Client: The target is an RNase III domain-containing protein from Stephania.

Target sequence: MKLSPILFLLSLASLSSLAHGRSSPFDLALQSLQAKIEYKFVNIDLLRRAATHSSYSRANNRALSVLGSNLLSTIASLRCLDNNIDATPLDLSRAIVNADSVANCAAVGFSLGLDEVIRVAAAETDSKSPSIVCGAFRAVLGAVALDSGKLDRAAEVFWALSPPKPSDV

Starting nanobody, numbered sequentially along the chain: QVQLVESGGGLVQPGRSLRLSCAASGYTVSLYIMAWYRQAPGKQRELVASIARDGSTYYADSVKGRFTISRDNGKNTVYLQMNSLKPEDTAVYYCNVVFDGYWGQGTQVTVSS

Modelled complex:
């Protein structure tokens, strides 16, 4: 099938424009993820980065994951003291370790379907690894904080996924 | 009181089944992401299965097709049906709300001939 030069140019420009505006399977997964966490990104490239393992690209989730881990530690500390103002530093340390543990972090990531969203390179990098899923979940929280400019917004995403249990006090 | 109590563990032969129960009091399990974890001696606690608030489930590859997580909202209880048990499933099993920092004693599952 031959295209005229004008139709060919329009087709290329259209595909380039549509490919940039069209949702790839990855971009469709990011739209679904935004719905699940009840947050719509202003800069979607932050969420793309959050869902990108270091094996896949230099633009990856490692730094965002550090930010997300710090957010989880802060949230865990706040919850611990809100539940018991007399909590010891050891109680806080235990709460932080448990809240930011790979097991807990990965459980949320799996329930969000992050294992099917995360981009990884090659068959040797397992996107279903708990540590990789956990890293992406942390990075999503970090991406929300960065995109919104508000630590509280990332905390709201976390609380929507894991509402506070009733307090004994 | 806010509590989660695991039960249903035991010693069974390979190929047999067990059903674990996680009874909650002081809160409603359907409002949380609930998960089953296991910890074998000398190993870190690992995710086995989770059930999201909308009822969707996830399973570790090592248990997929053999284990089923479920929830009975009337009894405020989460279950783990474990079929075709293998020696490598031997562990203490814990149920918890995701992000909760307090663990119960768990329930021991031992799969041995």
């Amino acid at each position: 099938m031959k295209l005229s030069p004008i139709l060919f140019l329009l087709s290329l420009a259209s595909l380039s424009s549509l490919a940039h505006g069209r949702s790839s399977p990855f971009d469709l997964a990011l739209q679904s993820l935004q719905a699940k966490i009840e947050y719509k990104f202003v800069n979607i490239d932050l969420l793309r980065r959050a869902a990108t393992h270091s094996s896949y690209s230099r633009a990856n989730n490692r730094a965002l994951s550090v930010l997300g881990s710090n957010l989880l530690s802060t949230i865990a500390s706040l919850r611990c003291l809100d539940n018991n103002i007399d909590a010891t530093p050891l109680d806080l340390s235990r709460a932080i370790v448990n809240a930011d543990s790979v097991a807990n972090c990965a459980a949320v990531g799996f329930s969000l379907g992050l294992d099917e969203v995360i981009r990884v390179a090659a068959a040797e990098t397992d996107s279903k690894s708990p540590s990789i899923v956990c890293g992406a979940f942390r990075a999503v929280l970090g991406a929300v904080a960065l995109d919104s400019g508000k630590l509280d917004r990332a905390a709201e995403v976390f609380w929507a996924l894991s509402p506070p249990k009733p307090s004994d006090v | 009181q806010v509590q989660l109590v695991e039960s249903g563990g035991g010693l069974v032969q390979p190929g047999r089944s067990l059903r674990l129960s996680c009874a909650a009091s002081g809160y409603t399990v359907s409002l949380y992401i609930m998960a089953w974890y296991r910890q074998a001696p000398g190993k870190q606690r690992e995710l086995v299965a989770s059930i999201a608030r909308d009822g969707s489930t996830y399973y570790a590859d090592s248990v997929k097709g053999r284990f089923t997580i479920s929830r009975d909202n009337g009894k405020n209880t989460v279950y783990l049906q474990m079929n075709s048990l293998k020696p490598e499933d031997t562990a203490v099993y814990y149920c918890n709300v995701v992000f909760d920092g307090y663990w119960g004693q768990g329930t021991q599952v031992t799969v041995s001939s």

Consultant: All the structures and binding outcomes here are computed predictions, not measurements.

Client: The first variant is Y32A with Y102R. In the binder's CDR1, Y32 lies against target P163 and K165 and hydrogen-bonds to the P164 backbone, while Y102 in CDR3 grazes target C80. What do these mutations do to binding?

Consultant: They weaken predicted binding, and no reliable pose emerges. Losing the ring and hydroxyl of Y32 may matter in this background, but the pair doesn't isolate that.

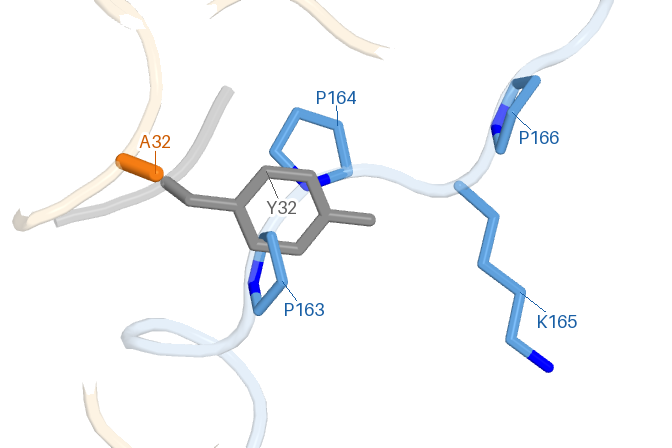
Binder Y32A beside target P163 to P166, with the old side chain gray, the new one orange and target residues blue. Only one of the repeated predictions is pictured each time, with dashes for its possible hydrogen bonds; only those that persist from model to model count as bonds in the text.

Client: Take G26N, S50F, Y58H and D100I. G26 in CDR1 brushes target P166. In CDR2, S50 brushes target A107 and Y58 rests on target F110. D100 in CDR3 forms a salt bridge with target K165. Would these be a gain or a loss?

Consultant: A large predicted loss, with no dependable placement on the target. Isoleucine cannot keep the salt bridge, and phenylalanine may crowd the helix at target A107, though any of the four could be responsible.

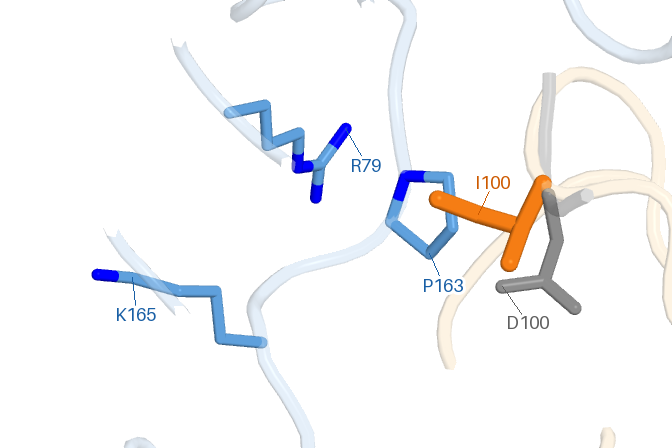
Binder D100I with target R79, P163 and K165.

Client: G26W and Y32E both alter CDR1, where G26 skims target P166 and Y32 contacts the target loop from P163 to K165. Does this variant bind less well than the parent sequence?

Consultant: Yes, far less well in the prediction, and its pose is uncertain. Tryptophan may not fit where a flexible glycine sits, and a charged glutamate is probably a poor partner for proline rings.

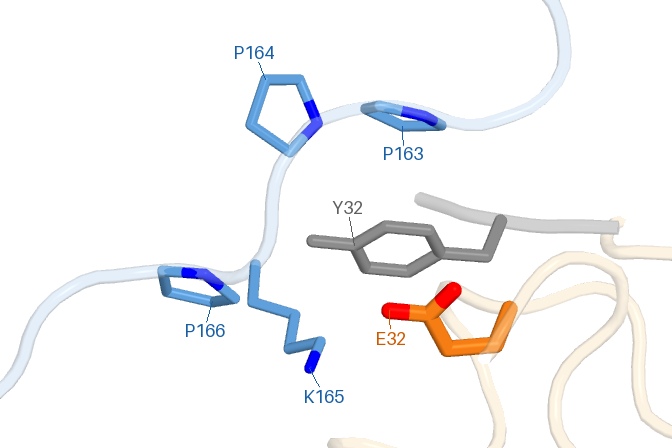
Binder Y32E beside target P163, P164, K165 and P166.

Client: G26 lightly touches target P166, and the Y58 ring meets target F110. After G26N and Y58L, how well does the nanobody bind?

Consultant: Probably far less well than before, with no convincing modelled complex. Glycine allows backbone shapes that most residues resist, so CDR1 may depend on it, but the lost aromatic contact could also contribute.

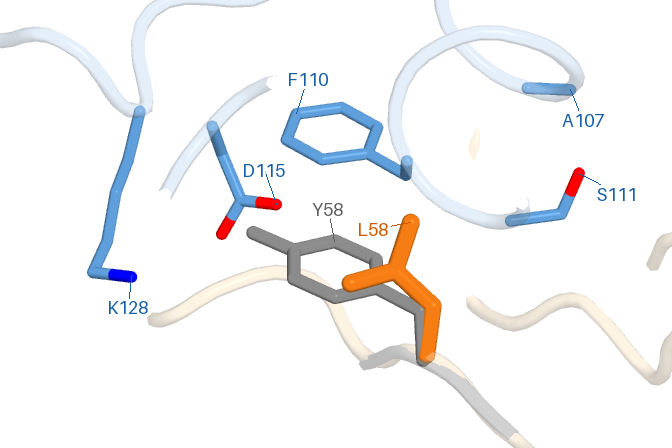
Binder Y58L, laid onto the parent sequence's pose, near target A107, F110 and S111.

Client: Consider Y32H, G55R, Y58N and G101V. Y32 lies along target P163 to K165 and Y58 against target F110. G55 in CDR2 has no lasting contact, and G101 in CDR3 just reaches target N98. Is this variant an improvement?

Consultant: No, it's predicted to be on par, so the parent sequence stays. H32 touches target P163 and hydrogen-bonds to its backbone, N58 still meets target F110, V101 contacts target A95 and N98, and R55 finds no steady partner. Neither tyrosine seems indispensable here, although gains and losses may be cancelling.

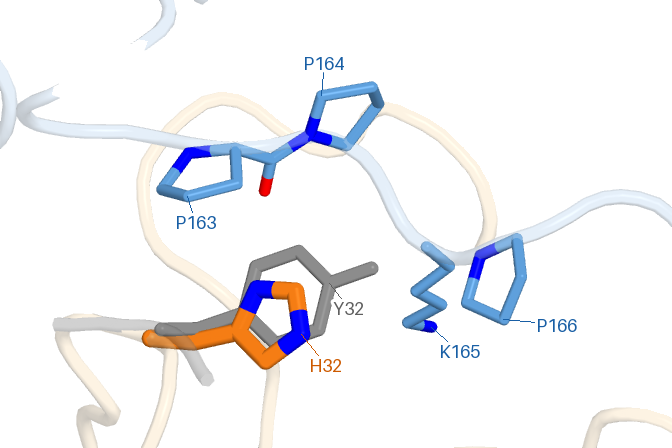
Binder Y32H with target P163 to P166.

Client: Now Y102R alone, replacing the CDR3 tyrosine that grazes target C80. Say whether it raises binding.

Consultant: It doesn't; predicted binding is flat, and the parent sequence is kept. R102 lies against target K165 and hydrogen-bonds to the P166 backbone. It also brings its positive charge near that lysine, which may offset the new contacts.

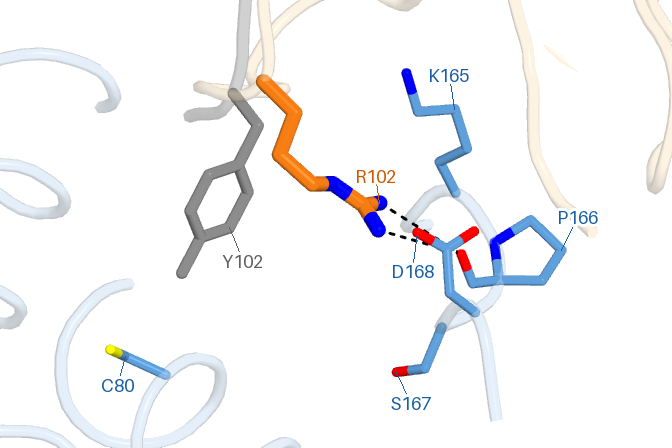
Binder Y102R with target C80 and K165 to D168.

Client: Pair Y102R with A52S in CDR2. A52 sits against target S111, and Y102 has only its faint contact with target C80. What does the pair do to binding?

Consultant: It strengthens predicted binding, and this becomes the parent sequence. S52 stays against target S111. R102 hydrogen-bonds with target K165 and the P166 backbone, despite nearby positive charges on target R79 and K165. Binder R53 and D100 gain hydrogen bonds to the target backbone at L161 and K165, respectively. Since Y102R alone is neutral, serine appears to make the difference, perhaps together with arginine, though its own contact doesn't show why.

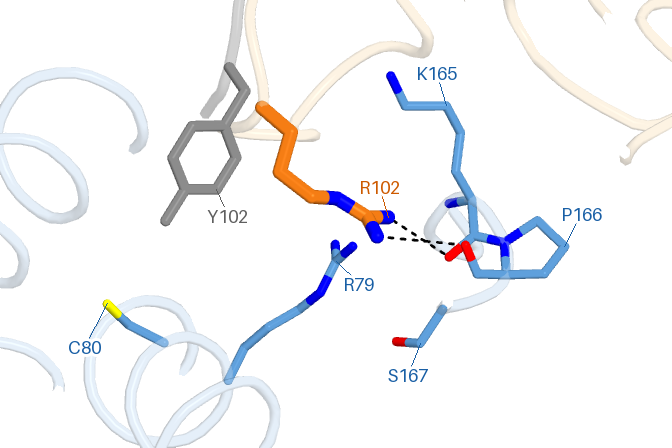
Binder Y102R with target R79, C80, K165 and P166.

Client: In CDR3, F99 nestles among target A99, N104, V108 and F158, while G101 brushes target N98. Would F99V with G101E be a gain or a loss?

Consultant: A predicted loss. V99 keeps only target N104 and F158, and E101 hardly reaches target A95 and N98. Binder V2 and Y27 also lose contact with target K165. The smaller valine may leave a gap here, or glutamate may bring in a charge with no partner.

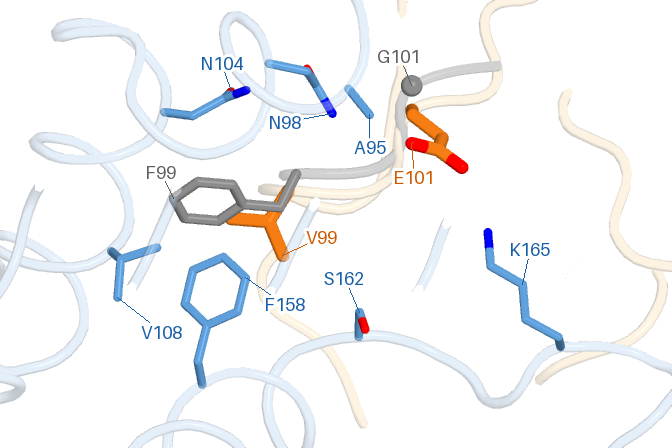
Binder F99V and G101E with target A95, N98, N104, V108 and F158.

Client: Another variant combines L31I, Y32A, R53K and F99V. In CDR1, L31 grazes target P163 and Y32 covers target P163 to K165. R53 in CDR2 hydrogen-bonds to the target backbone at A160 and L161, and F99 contacts the target's helical patch around V108 and F158. Does it bind less well than the parent sequence?

Consultant: No, it's predicted to bind better, and all four mutations carry forward. I31 and A32 only skim the target loop. K53 keeps the bond to target A160 and leans on L161. V99 contacts target A99, F158 and W159, and its backbone hydrogen-bonds to target N98.

Elsewhere, binder L4 reaches target K165, binder I33 reaches target S162, and binder Y27 hydrogen-bonds to the target P163 backbone. Smaller side chains may let these neighbours settle closer. Y32A and F99V each appear in a weaker variant too, so their effects may depend on context.

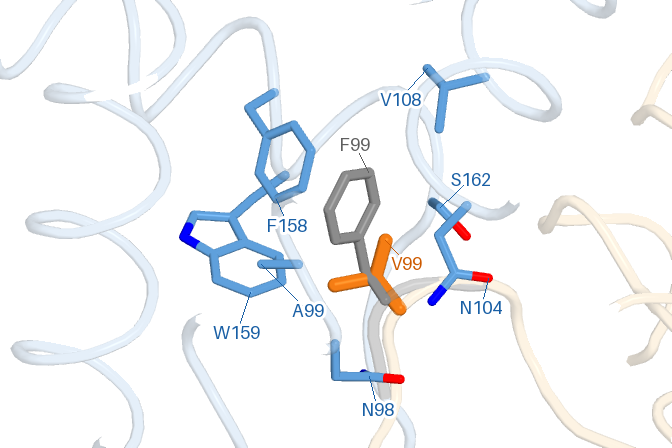
Binder F99V with target N98, A99, F158 and W159.

Client: V97 in CDR3 rests against target K165. After V97Q, how well does the nanobody bind?

Consultant: Much less well than before, by prediction. Q97 hydrogen-bonds to target S162 and the P163 backbone, but the contacts just gained by binder L4, Y27 and I33 disappear. The longer, polar side chain probably disturbs the loop's fit, costing more than its hydrogen bonds return.

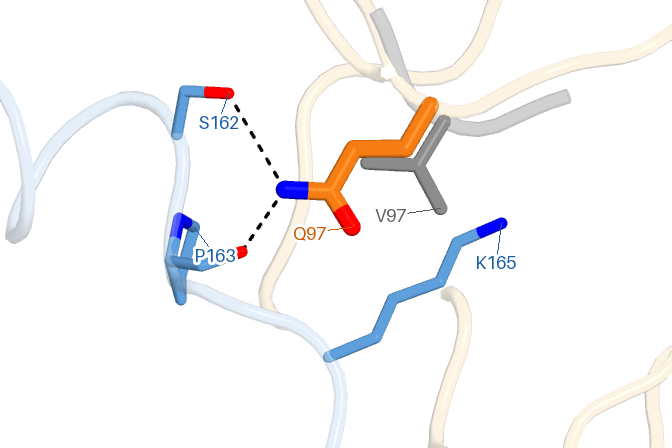
Binder V97Q with target S162, P163 and K165.

Client: I33 in CDR1 fits among target V108, S111, L161 and S162, and Y58 lies on target A107 and F110. Is I33Y with Y58W an improvement?

Consultant: No, it's a large predicted step backward, with no trustworthy pose. Both side chains grow, and crowding seems plausible at the already enclosed binder position 33, though the two effects can't be separated.

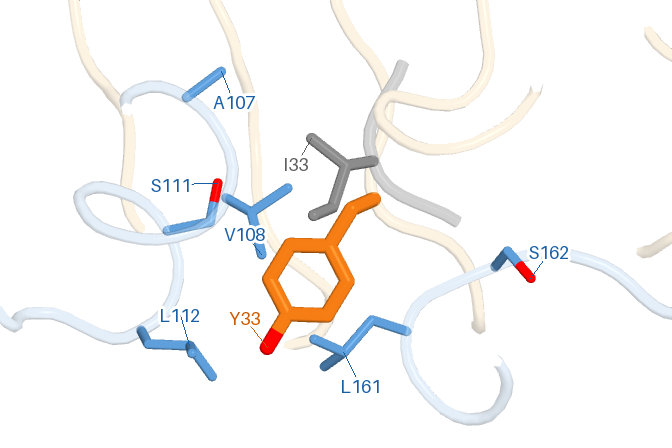
Binder I33Y with target V108, S111, L161 and S162.

Client: K53 contacts target A160 and L161, and R102 hydrogen-bonds with target K165 and P166. Say whether K53F with R102Y raises binding.

Consultant: It doesn't; it lowers predicted binding sharply. F53 has no stable contact and Y102 scarcely reaches target K165. The binder shifts, and its V2 and L4 come off that lysine. The long, flexible hydrogen-bond donors probably reach the target's backbone carbonyls in a way these rings cannot.

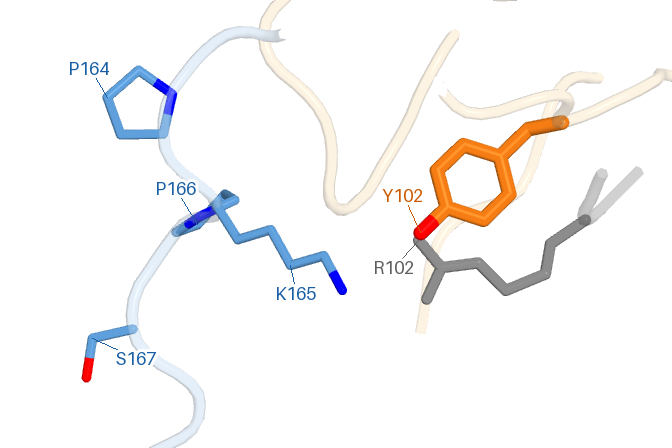
Binder R102Y with target P164 to S167.

Client: Take Y27K, A32G, I33L and Y58R. In CDR1, Y27 holds target P163, K165 and P166, A32 skims target S162 and P163, and I33 sits between target V108, S111, L161 and S162. Y58 covers target A107 and F110. What happens to binding?

Consultant: It's predicted to weaken greatly, and no clear pose remains. Two aromatic contacts give way to positive charges, while glycine may loosen CDR1 and leucine changes its shape. Any of these could contribute.

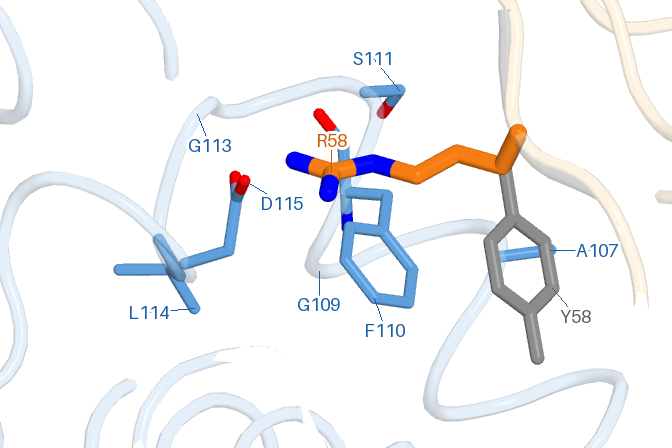
Binder Y58R, laid onto the parent sequence's pose, near target A107, F110, S111 and D115.

Client: S56 in CDR2 makes only glancing contact with target F110 and S111. Would S56V be a gain or a loss?

Consultant: A predicted gain, and this becomes the parent sequence. V56 now sits against target S111. Its compact, branched side chain probably covers a bit of helix surface that serine leaves open.

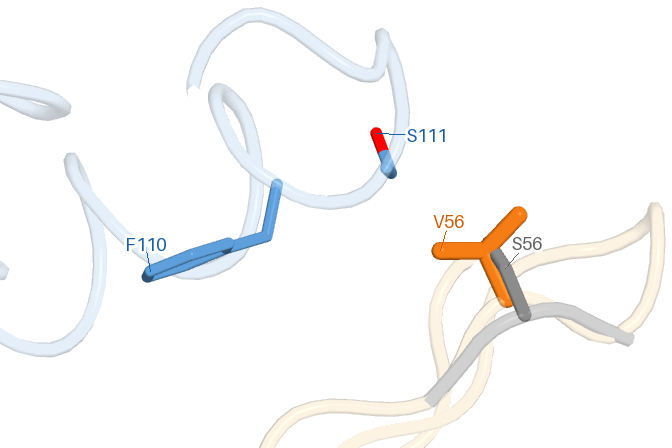
Binder S56V with target F110 and S111.

Client: Now Y27R, A32S, V56Y and R102Q. Y27 bonds to the target P163 backbone and lies along K165 and P166, and A32 brushes target S162 and P163. V56 meets target S111, and R102 bonds with target K165 and P166. Does this variant bind less well than the parent sequence?

Consultant: Yes, far less well as modelled, and the pose moves. R27 hydrogen-bonds to target S162 but sits near the like charge of K165, while S32 only grazes target P163. Y56 reaches target F110 and hydrogen-bonds to D115, and Q102 has no lasting contact. Repulsion and the lost R102 bonds may outweigh what is gained.

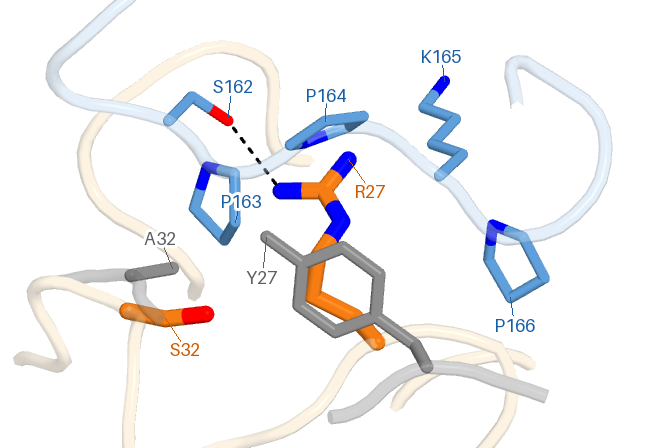
Binder Y27R and A32S with target S162 to P166.

Client: I31 now rests on target P163. V98 in CDR3 contacts target N104 and A107, and its backbone hydrogen-bonds to target S162. After I31T and V98I, how well does the nanobody bind?

Consultant: It's expected to bind far less well. T31 has little contact with target P163, while I98 keeps the valine's contacts and adds target V108. Binder V2, L4 and Y27 lose contacts at target K165 and P166. Either the polar threonine or the extra bulk in CDR3 may unsettle that loop.

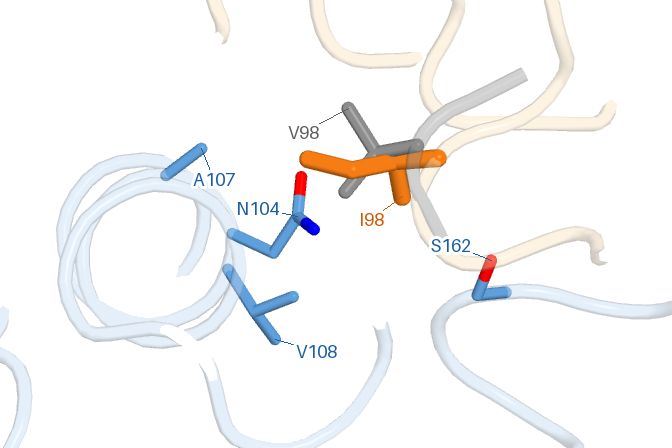
Binder V98I with target N104, A107, V108 and S162.

Client: I31L restores the original leucine where isoleucine meets target P163. Is that an improvement over the parent sequence?

Consultant: No, it's a large predicted step backward. L31 contacts target P164 instead, and the pose shifts. Binder L4 loses target K165, and binder Y27 loses its hydrogen bond to target P163. The two side chains are the same size, so isoleucine's branching near the backbone probably helps position CDR1 in this background.

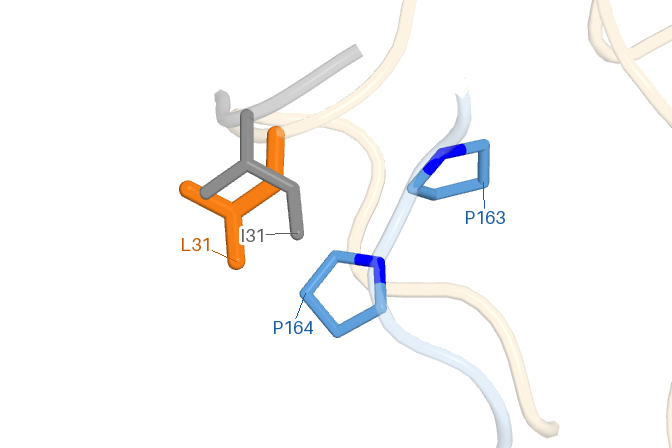
Binder I31L with target P163 and P164.

Client: Which design is best overall?

Consultant: The one carrying L31I, Y32A, A52S, R53K, S56V, F99V and Y102R. It has a confidently modelled interface and is predicted to bind far better than the starting nanobody.

Final sequence: QVQLVESGGGLVQPGRSLRLSCAASGYTVSIAIMAWYRQAPGKQRELVASISKDGVTYYADSVKGRFTISRDNGKNTVYLQMNSLKPEDTAVYYCNVVVDGRWGQGTQVTVSS

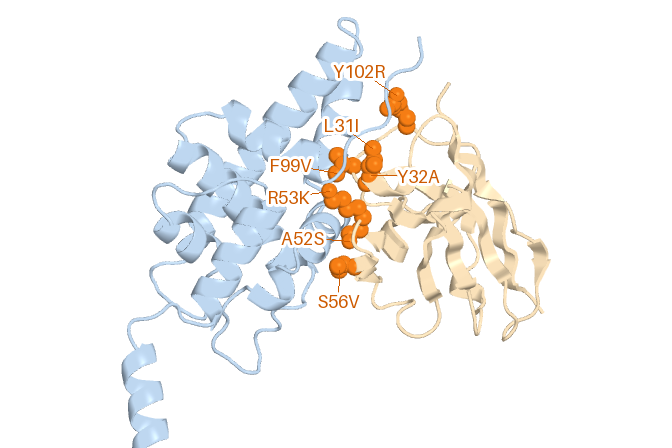
The whole final complex, with the target pale blue, the binder pale orange and side chains that differ from the start as orange spheres.

Client: So what does this target want from a binder?

Consultant: The predictions favor holding the target loop from S162 to P166 while fitting closely against the neighbouring helices. Along the loop, they favor binder I31 against target P163, aromatic Y27 along target K165 and P166, and nonpolar V2, L4 and V97 around target K165. Acidic binder D100 pairs with that lysine's charge, and long donors at binder 53 and 102 appear suited to the target backbone.

On the helices, they favor compact binder side chains: I33 at target V108 and S111, S52 and V56 at target S111, V98 at target N104 and A107, and V99 at target A99 and F158. Binder Y58 covers target F110, and framework Y37 hydrogen-bonds to target N104.

The clearest things to avoid are glutamine at binder 97 and leucine at binder 31. Replacing binder G26, enlarging I33, putting positive charge at 27, or giving up D100 or R102 also looks unfavorable, though only combined mutations support that. In these predictions, a new contact seldom pays if the hold on the target loop loosens.